The surface that the binder covered on this Streptomycetaceae acetyltransferase consisted mostly of β-strands and their adjoining loops. It mixed arginines and acidic side chains with hydrophobic patches and a stretch of exposed backbone.

Target sequence: MTAVSKRVPAAITTERLVLRLFGPGDADDRYAYQSLPEVARYLYRPPLTREACAESIAARAGGTDWRADGDSLLLAVCRADEPGVMGEVVLTLRSAHARQAEIGWVFNPRYAGQGYATEAASALISLAFGQLDAHRVFARLDVLNTASVRVCERLGMRREAHLIDNDLDGDRWGSEYVYALLAREWTG

Starting sequence of the 67-residue minibinder: MKVTLEELVEKMKKAMAKKGIDDPDLAFALATRIHELLKEHPEKNKFPITFPGYGKDEPLEFDVYEN

Predicted complex (target, then binder):
């Protein structure tokens, strides 16, 4: 039997949040946080332009497959009780053969300190280990990104590795942690 | 083409095994990240790595091009 693409749900609901695909009307909200230097600071890339935000949303309009290395699921994170996109979570299939996925998140600093990143990432990890049948989920983040380090720790992820001076951050070499969870360790 | 992801994974597994670490999933994640970094920084050949999850504080000096 040949492998069949898995379909992701149209939305995931948590206690306070709705995680859903971006639509064209979301580009301005996405630009509001992706354009901020402090948001891009630990992502080793320049802040996104409005055009880049809109183009990536449009490129994903055909739906999401989850079958080949490099396939990714990007979800807008919204409060269930008010309009607006607060941030995003992303899951990337890094090895279809070994069933490994990488998780990431980017949030508008306006919404910091409310536990939203942890809540959203937890829901995406549950999708990864459940419907998407991942074996392992990992995160890679700059050691100075203490907010994201705390999210990994609240999620119960294990700090497995520390890459020292592995990427340039302007004119200085930055370091990264690898955090991970196995499916058998995940309790939801 | 300097090095493939598959070659880096095998090199990483071997280097980690010399440090007493048998973790092919972690080897894959590290090799994947190094492979991405080499596209942007092809001159960088050494990647020091520690393994807190294995209690290994002394760096593995991973060398991409050394056989």
């Amino acid at each position: 039997m040949t492998a069949v693409s898995k379909r992701v749900p149209a939305a995931i609901t948590t206690e306070r949040l709705v995680l859903r695909l971006f639509g064209p009307g979301d580009a301005d909200d996405r630009y509001a946080y992706q354009s901020l230097p402090e948001v891009a600071r630990y992502l080793y890339r320049p802040p996104l332009t409005r055009e880049a935000c809109a183009e990536s949303i449009a490129a994903r309009a055909g739906g999401t497959d989850w079958r080949a290395d490099g396939d990714s699921l990007l979800l807008a994170v919204c409060r269930a009780d008010e309009p607006g996109v607060m941030g995003e979570v992303v899951l990337t299939l890094r090895s279809a053969h070994a069933r490994q996925a990488e998780i990431g998140w980017v949030f508008n600093p306006r919404y910091a300190g409310q536990g939203y990143a942890t809540e959203a990432a937890s829901a995406l990890i549950s999708l990864a280990f459940g419907q998407l049948d991942a074996h392992r989920v990992f995160a890679r983040l700059d050691v100075l990104n203490t907010a994201s380090v705390r999210v990994c720790e609240r999620l119960g992820m294990r700090r497995e590795a520390h890459l020292i001076d592995n990427d340039l951050d302007g004119d200085r070499w930055g370091s990264e942690y690898v955090y991970a969870l196995l499916a058998r360790e995940w309790t939801g | 083409m300097k090095v493939t992801l598959e070659e880096l994974v095998e090199k990483m597994k071997k280097a980690m095994a010399k440090k007493g670490i048998d973790d092919p999933d972690l080897a894959f994640a590290l090799a994947t990240r190094i492979h991405e970094l080499l596209k942007e920084h092809p001159e960088k050949n050494k990647f020091p790595i520690t393994f807190p999850g294995y209690g290994k504080d002394e760096p593995l000096e991973f060398d991409v091009y050394e056989n």

The binder's second helix lay across target residues Arg136, Phe138, Arg140 and Asp167, while its first strand and the following loop ran beside the target from Arg159 to Ile164. All structures and changes in binding described here were computed, and none has been checked by experiment. Each variant was compared with the parent sequence, meaning the best design at that point.

Leu26Pro left predicted binding about the same, and the parent sequence was kept. Near the start of the second helix, leucine had rested against target Glu160 and Ala161, whereas proline reached only Glu160. Binder Asp25 also lost its hydrogen bond to target Gln100. Proline is often tolerated in a helix's first turn, which may explain the lack of a penalty.

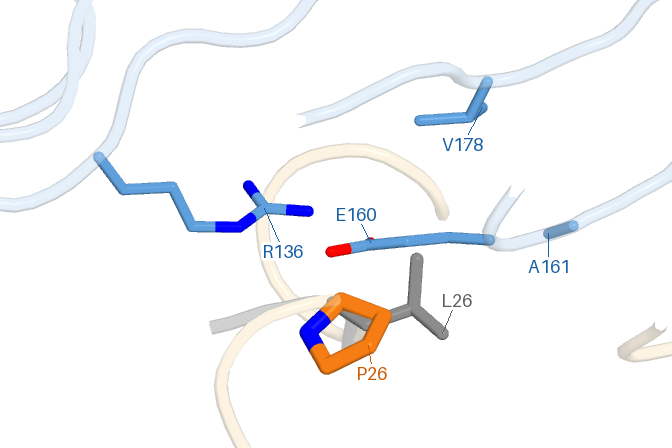
Leu26Pro, with the old side chain in gray, the new one in orange and target Arg136, Glu160, Ala161 and Val178 in blue. Dashes in these pictures mark polar contacts in a single prediction; the text goes by what most predictions agree on, which may be fewer bonds.

Pro48Tyr with Thr50Tyr weakened predicted binding and was set aside. Both strand positions kept their backbone hydrogen bonds, to target Ile164 and His162 respectively, and both tyrosines lay against Ile164. Farther along, binder Pro52 lost contact with target His162, and binder Gly53 lost its backbone bond to target Arg159. The neighboring rings may have displaced that loop.

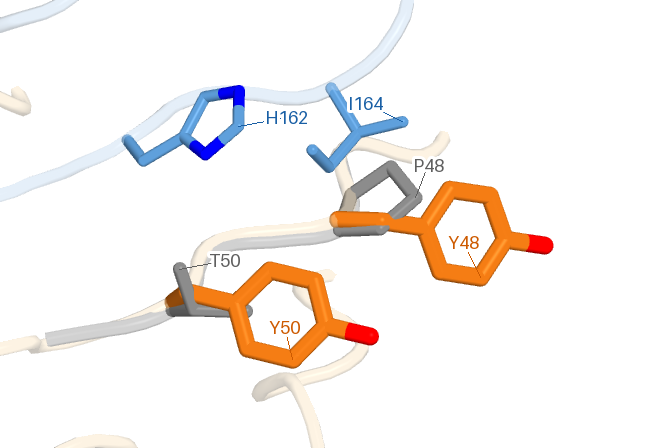
Pro48Tyr and Thr50Tyr beside target His162 and Ile164.

Glu40Lys with Pro48Glu strengthened predicted binding, and this variant became the parent sequence. On the helix, Glu40 had placed a negative charge near target Asp167. Lysine formed a salt bridge there and a hydrogen bond to the backbone of target Tyr44. Binder position 48 kept the same contacts with target Ile164, so the charge reversal seemed the likelier cause, although it was not tested alone.

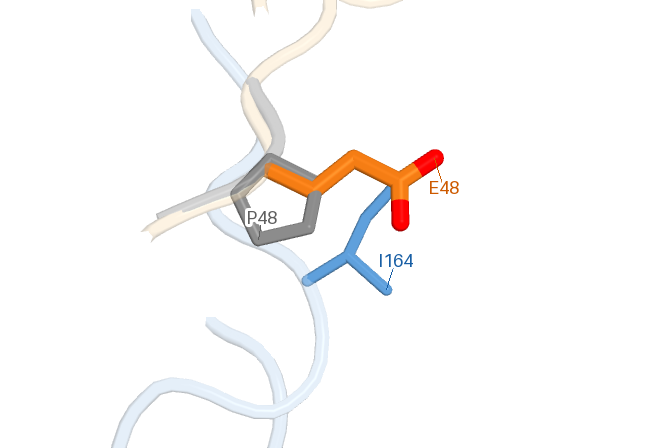
Pro48Glu next to target Ile164.

With Arg33Gln and Glu36Trp, predicted binding was much weaker, and neither was retained. In the middle of the helix, Arg33 had formed salt bridges with target Asp167 and Glu176, and binder Glu36 with target Arg94 and Arg140. Glutamine merely touched target Arg140 and Leu163, and tryptophan found no stable partner. Removing complementary charges probably accounted for the loss.

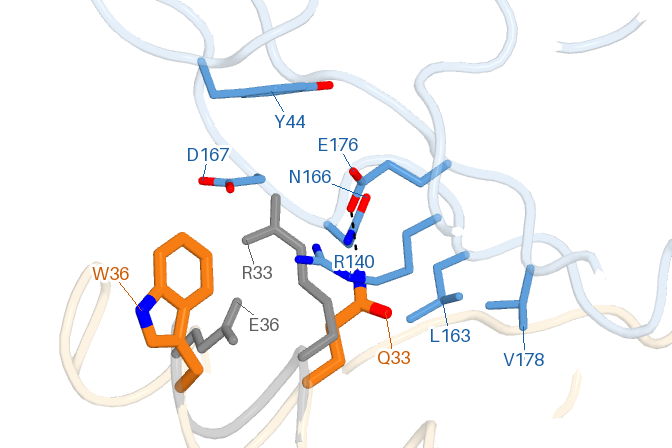
Arg33Gln and Glu36Trp among target residues including Arg140, Leu163, Asp167 and Glu176.

Asp25Ile and Lys40Gln together made predicted binding much weaker and were dropped. Binder Asp25 had hydrogen-bonded to target Gln100 and His135, which an isoleucine side chain cannot do, and glutamine lacked the charge that had paired binder Lys40 with target Asp167. The variant could not be placed reliably on the target, so the loss of polar anchors at both ends of the helix remained an inference.

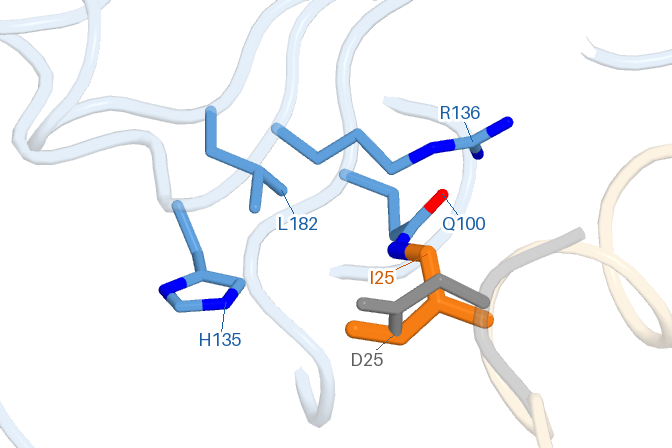
Asp25Ile with target Gln100, His135, Arg136 and Leu182.

Asp23Asn gave stronger predicted binding and was carried forward. In the loop before the second helix, aspartate had sat close to the similarly charged target Glu160. Asparagine, of about the same size but neutral, hardly contacted that residue. The benefit of this single substitution therefore appeared to come from relieving repulsion.

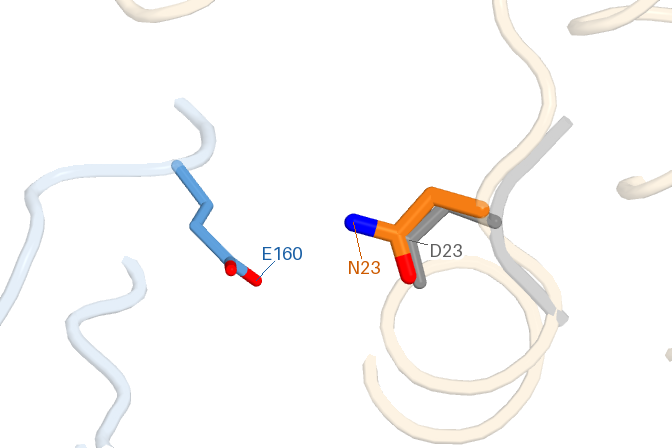
Asp23Asn near target Glu160.

The combination of Ile49Asn and Pro52Trp sharply weakened predicted binding and was not kept. In the loop, tryptophan preserved proline's contacts with target Arg159 and Ala161, adding His162, Tyr177 and a backbone bond to Glu160. However, binder Lys40 and Phe47 lost their packing against target Asp167 and Asn166, respectively. Strand position 49 only grazed the target in either form, so asparagine may instead have disturbed the binder's own fold.

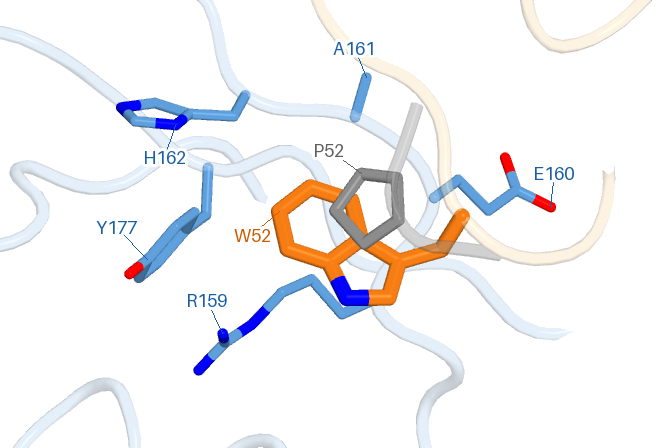
Pro52Trp against target Arg159, Glu160, Ala161, His162 and Tyr177.

Thr50Lys made no appreciable difference to predicted binding, leaving the parent sequence in place. The strand's backbone hydrogen bond to target His162 persisted, and lysine added contact with target Ile164. This was consistent with a position that worked mainly through its backbone.

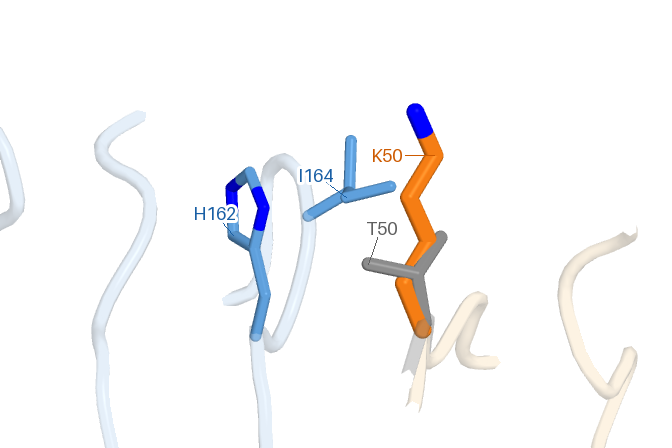
Thr50Lys alongside target His162 and Ile164.

For Leu26Asn with Glu36Gln, predicted binding was weaker, and the pair was discarded. Leucine had nestled against target Glu160, Ala161 and Val178; asparagine kept only Glu160, hydrogen-bonding to its backbone. Glutamine gave up the salt bridge from binder position 36 to target Arg94. Since proline had also reduced packing at binder position 26 without a penalty, the lost charge or the polarity of asparagine seemed a better explanation than packing alone.

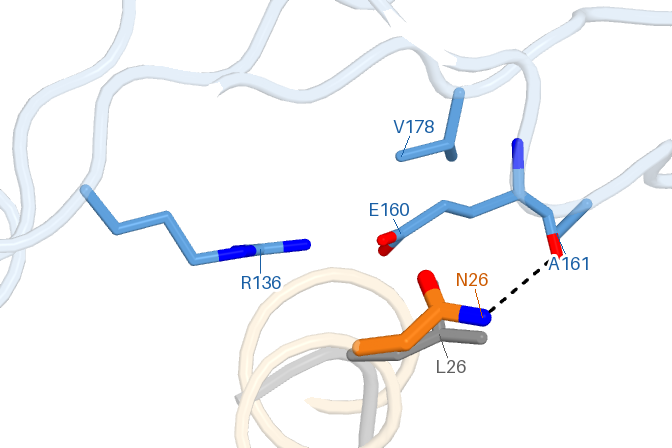
Leu26Asn with target Arg136, Glu160, Ala161 and Val178.

Ala29Leu plus Lys44Ser produced much weaker predicted binding, so the parent sequence stood. On the helix, leucine kept alanine's contact with target Phe138 and reached Val178, but neighboring binder Phe28 lost contact with target Arg94 and Ser95. In the loop, Lys44 had bonded to the backbone of target Asp165 and lain along Asn166 and Trp173, whereas serine only brushed Trp173. Crowding under the helix and a loosened loop could both have contributed.

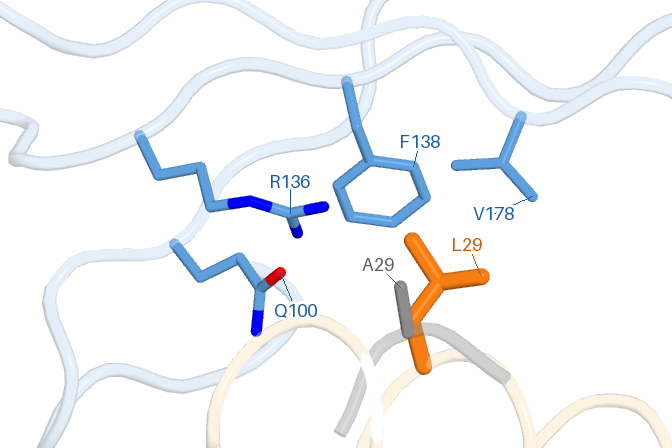
Ala29Leu facing target Gln100, Arg136, Phe138 and Val178.

Leu37Ser and Gly53Ala led to stronger predicted binding, and both entered the parent sequence. On the helix, serine exchanged leucine's packing against target Asn166 for a hydrogen bond to its backbone, while staying against Asp167. In the loop, glycine had scarcely reached target Arg159; alanine made a backbone bond to it and touched Arg158 and Glu160. These gains apparently outweighed polar contacts lost elsewhere, including the salt bridge from binder Glu36 to target Arg94.

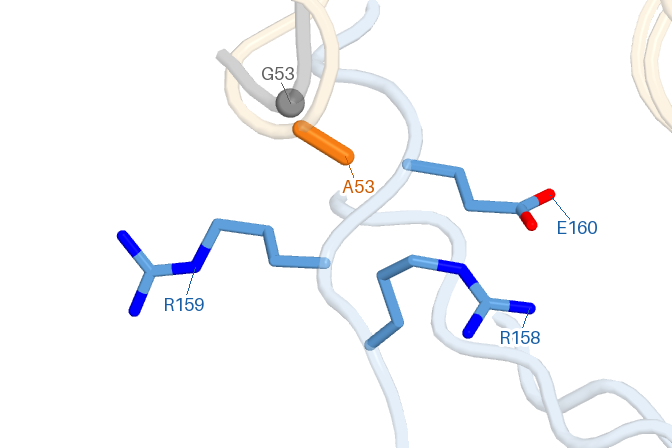
Gly53Ala beside target Arg158, Arg159 and Glu160.

After Ile49Met, predicted binding was essentially unchanged, and isoleucine stayed. Methionine reached from the strand to target Leu163, where isoleucine had only skimmed Ala161 and His162. Another hydrophobic side chain was thus tolerated, but its added contact brought no evident benefit.

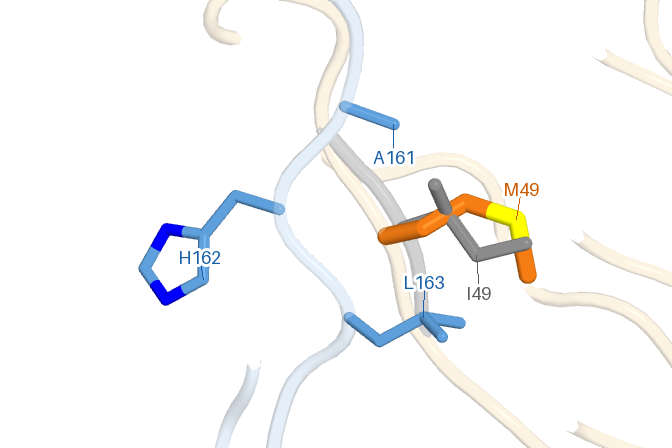
Ile49Met near target Ala161, His162 and Leu163.

Arg33Glu with Phe47Asp greatly weakened predicted binding and was rejected. Binder Arg33 had paired with target Asp167 and Glu176, and binder Phe47 had leaned from the strand onto target Asn166. No dependable bound arrangement emerged, so the new contacts were unknown. Repulsion between the introduced carboxylates and this acidic part of the target was a plausible cause, as was losing the aromatic ring.

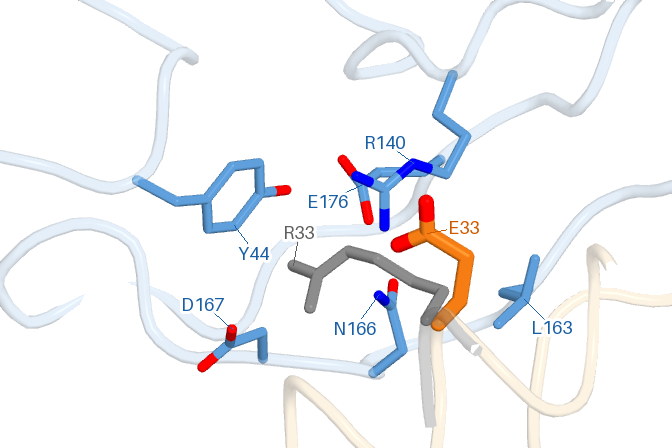
Arg33Glu, with the variant overlaid on the earlier design's pose, near target Arg140, Asp167 and Glu176.

Ala29Asp with the reversion Ser37Leu left predicted binding roughly level, and neither was adopted. Aspartate stayed against target Phe138 and gained a salt bridge with Arg136, while leucine again traded the backbone bond to target Asn166 for packing. The effects may have cancelled. Alternatively, both were small, in which case binder Ala53 may have supplied most of the earlier gain.

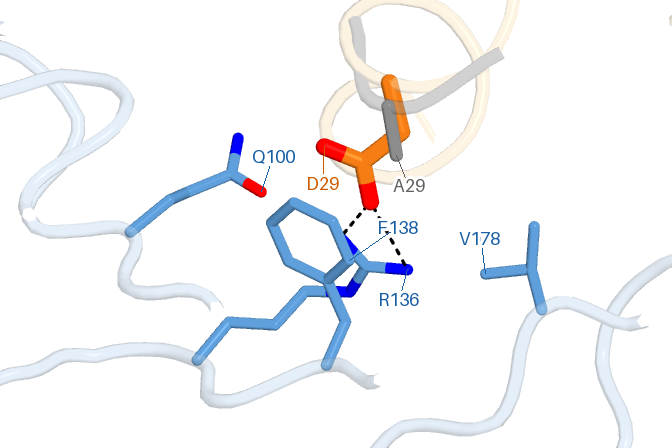
Ala29Asp among target Gln100, Arg136, Phe138 and Val178.

When Arg33Lys was paired with Pro52Arg, predicted binding became much weaker, and the parent sequence was retained. Lysine preserved the salt bridges to target Asp167 and Glu176. The new loop arginine gained a backbone bond to target Glu160, but lost proline's packing on Arg159, Ala161 and His162 and brought positive charge near Arg159. Binder Ala53 lost its target contacts too. This pointed to the loop as the cause, without establishing that lysine was harmless.

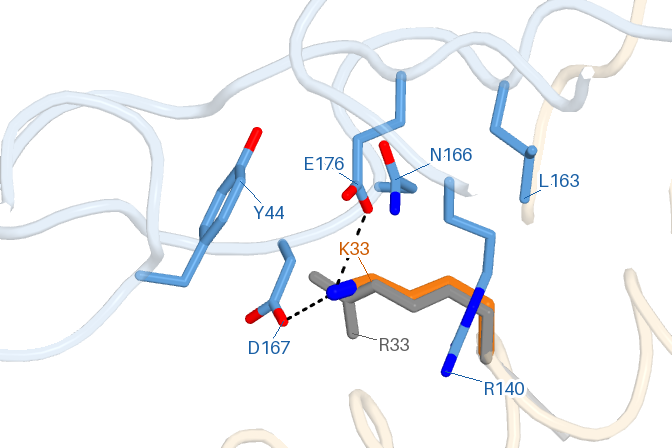
Arg33Lys with target residues including Arg140, Asp167 and Glu176.

Ile34Ala and Phe47Asn resulted in far weaker predicted binding and were not carried forward. On the helix, Ile34 had made only marginal contact with target Leu163, while binder Phe47 had rested on target Asn166. Neither replacement held a consistent target contact. The penalty was large for so little lost interface, suggesting that these hydrophobic residues also supported the binder's fold.

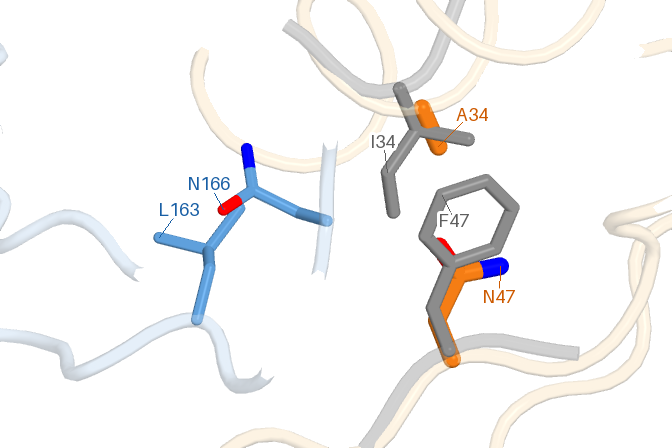
Ile34Ala and Phe47Asn beside target Leu163 and Asn166.

The best design overall carried Asp23Asn, Leu37Ser, Glu40Lys, Pro48Glu and Gly53Ala. Its predicted binding was much stronger than that of the starting sequence, and its interface was modeled with confidence.

Final sequence: MKVTLEELVEKMKKAMAKKGIDNPDLAFALATRIHESLKKHPEKNKFEITFPAYGKDEPLEFDVYEN

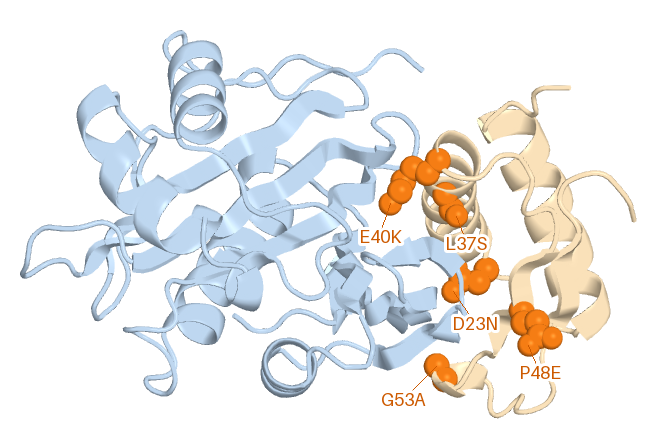
The whole final complex, with the target in pale blue, the binder in pale orange and side chains that differ from the start as orange spheres.

Along the helix, the predictions favored side chains matched to the target's local polarity and charge: Asp25 toward target Gln100, Arg33 toward target Asp167 and Glu176, Glu36 toward target Arg140, and Lys40 toward target Asp167. Neutral asparagine at binder position 23, near target Glu160, was the only gain isolated by a single substitution. Binder Leu26, Phe28, Ala29 and Leu30 supplied packing, and His41 and Lys44 contacted the target around Asp165 to Leu168. Binder position 26 tolerated proline, and aspartate at 29 was acceptable together with leucine at 37.

Along the strand and loop, the predictions favored backbone pairing from binder positions 48, 50 and 53 to target Ile164, His162 and Arg159, with compact Pro52 and Ala53 and hydrophobic residues at binder positions 34, 47 and 49. They disfavored variants that removed the helix's salt bridges, put bulky residues at 52 or tyrosines at both 48 and 50, or stripped away that hydrophobic support. Those cautions came from paired substitutions, so each position's share remained uncertain, but added contact alone did not reliably yield stronger predicted binding.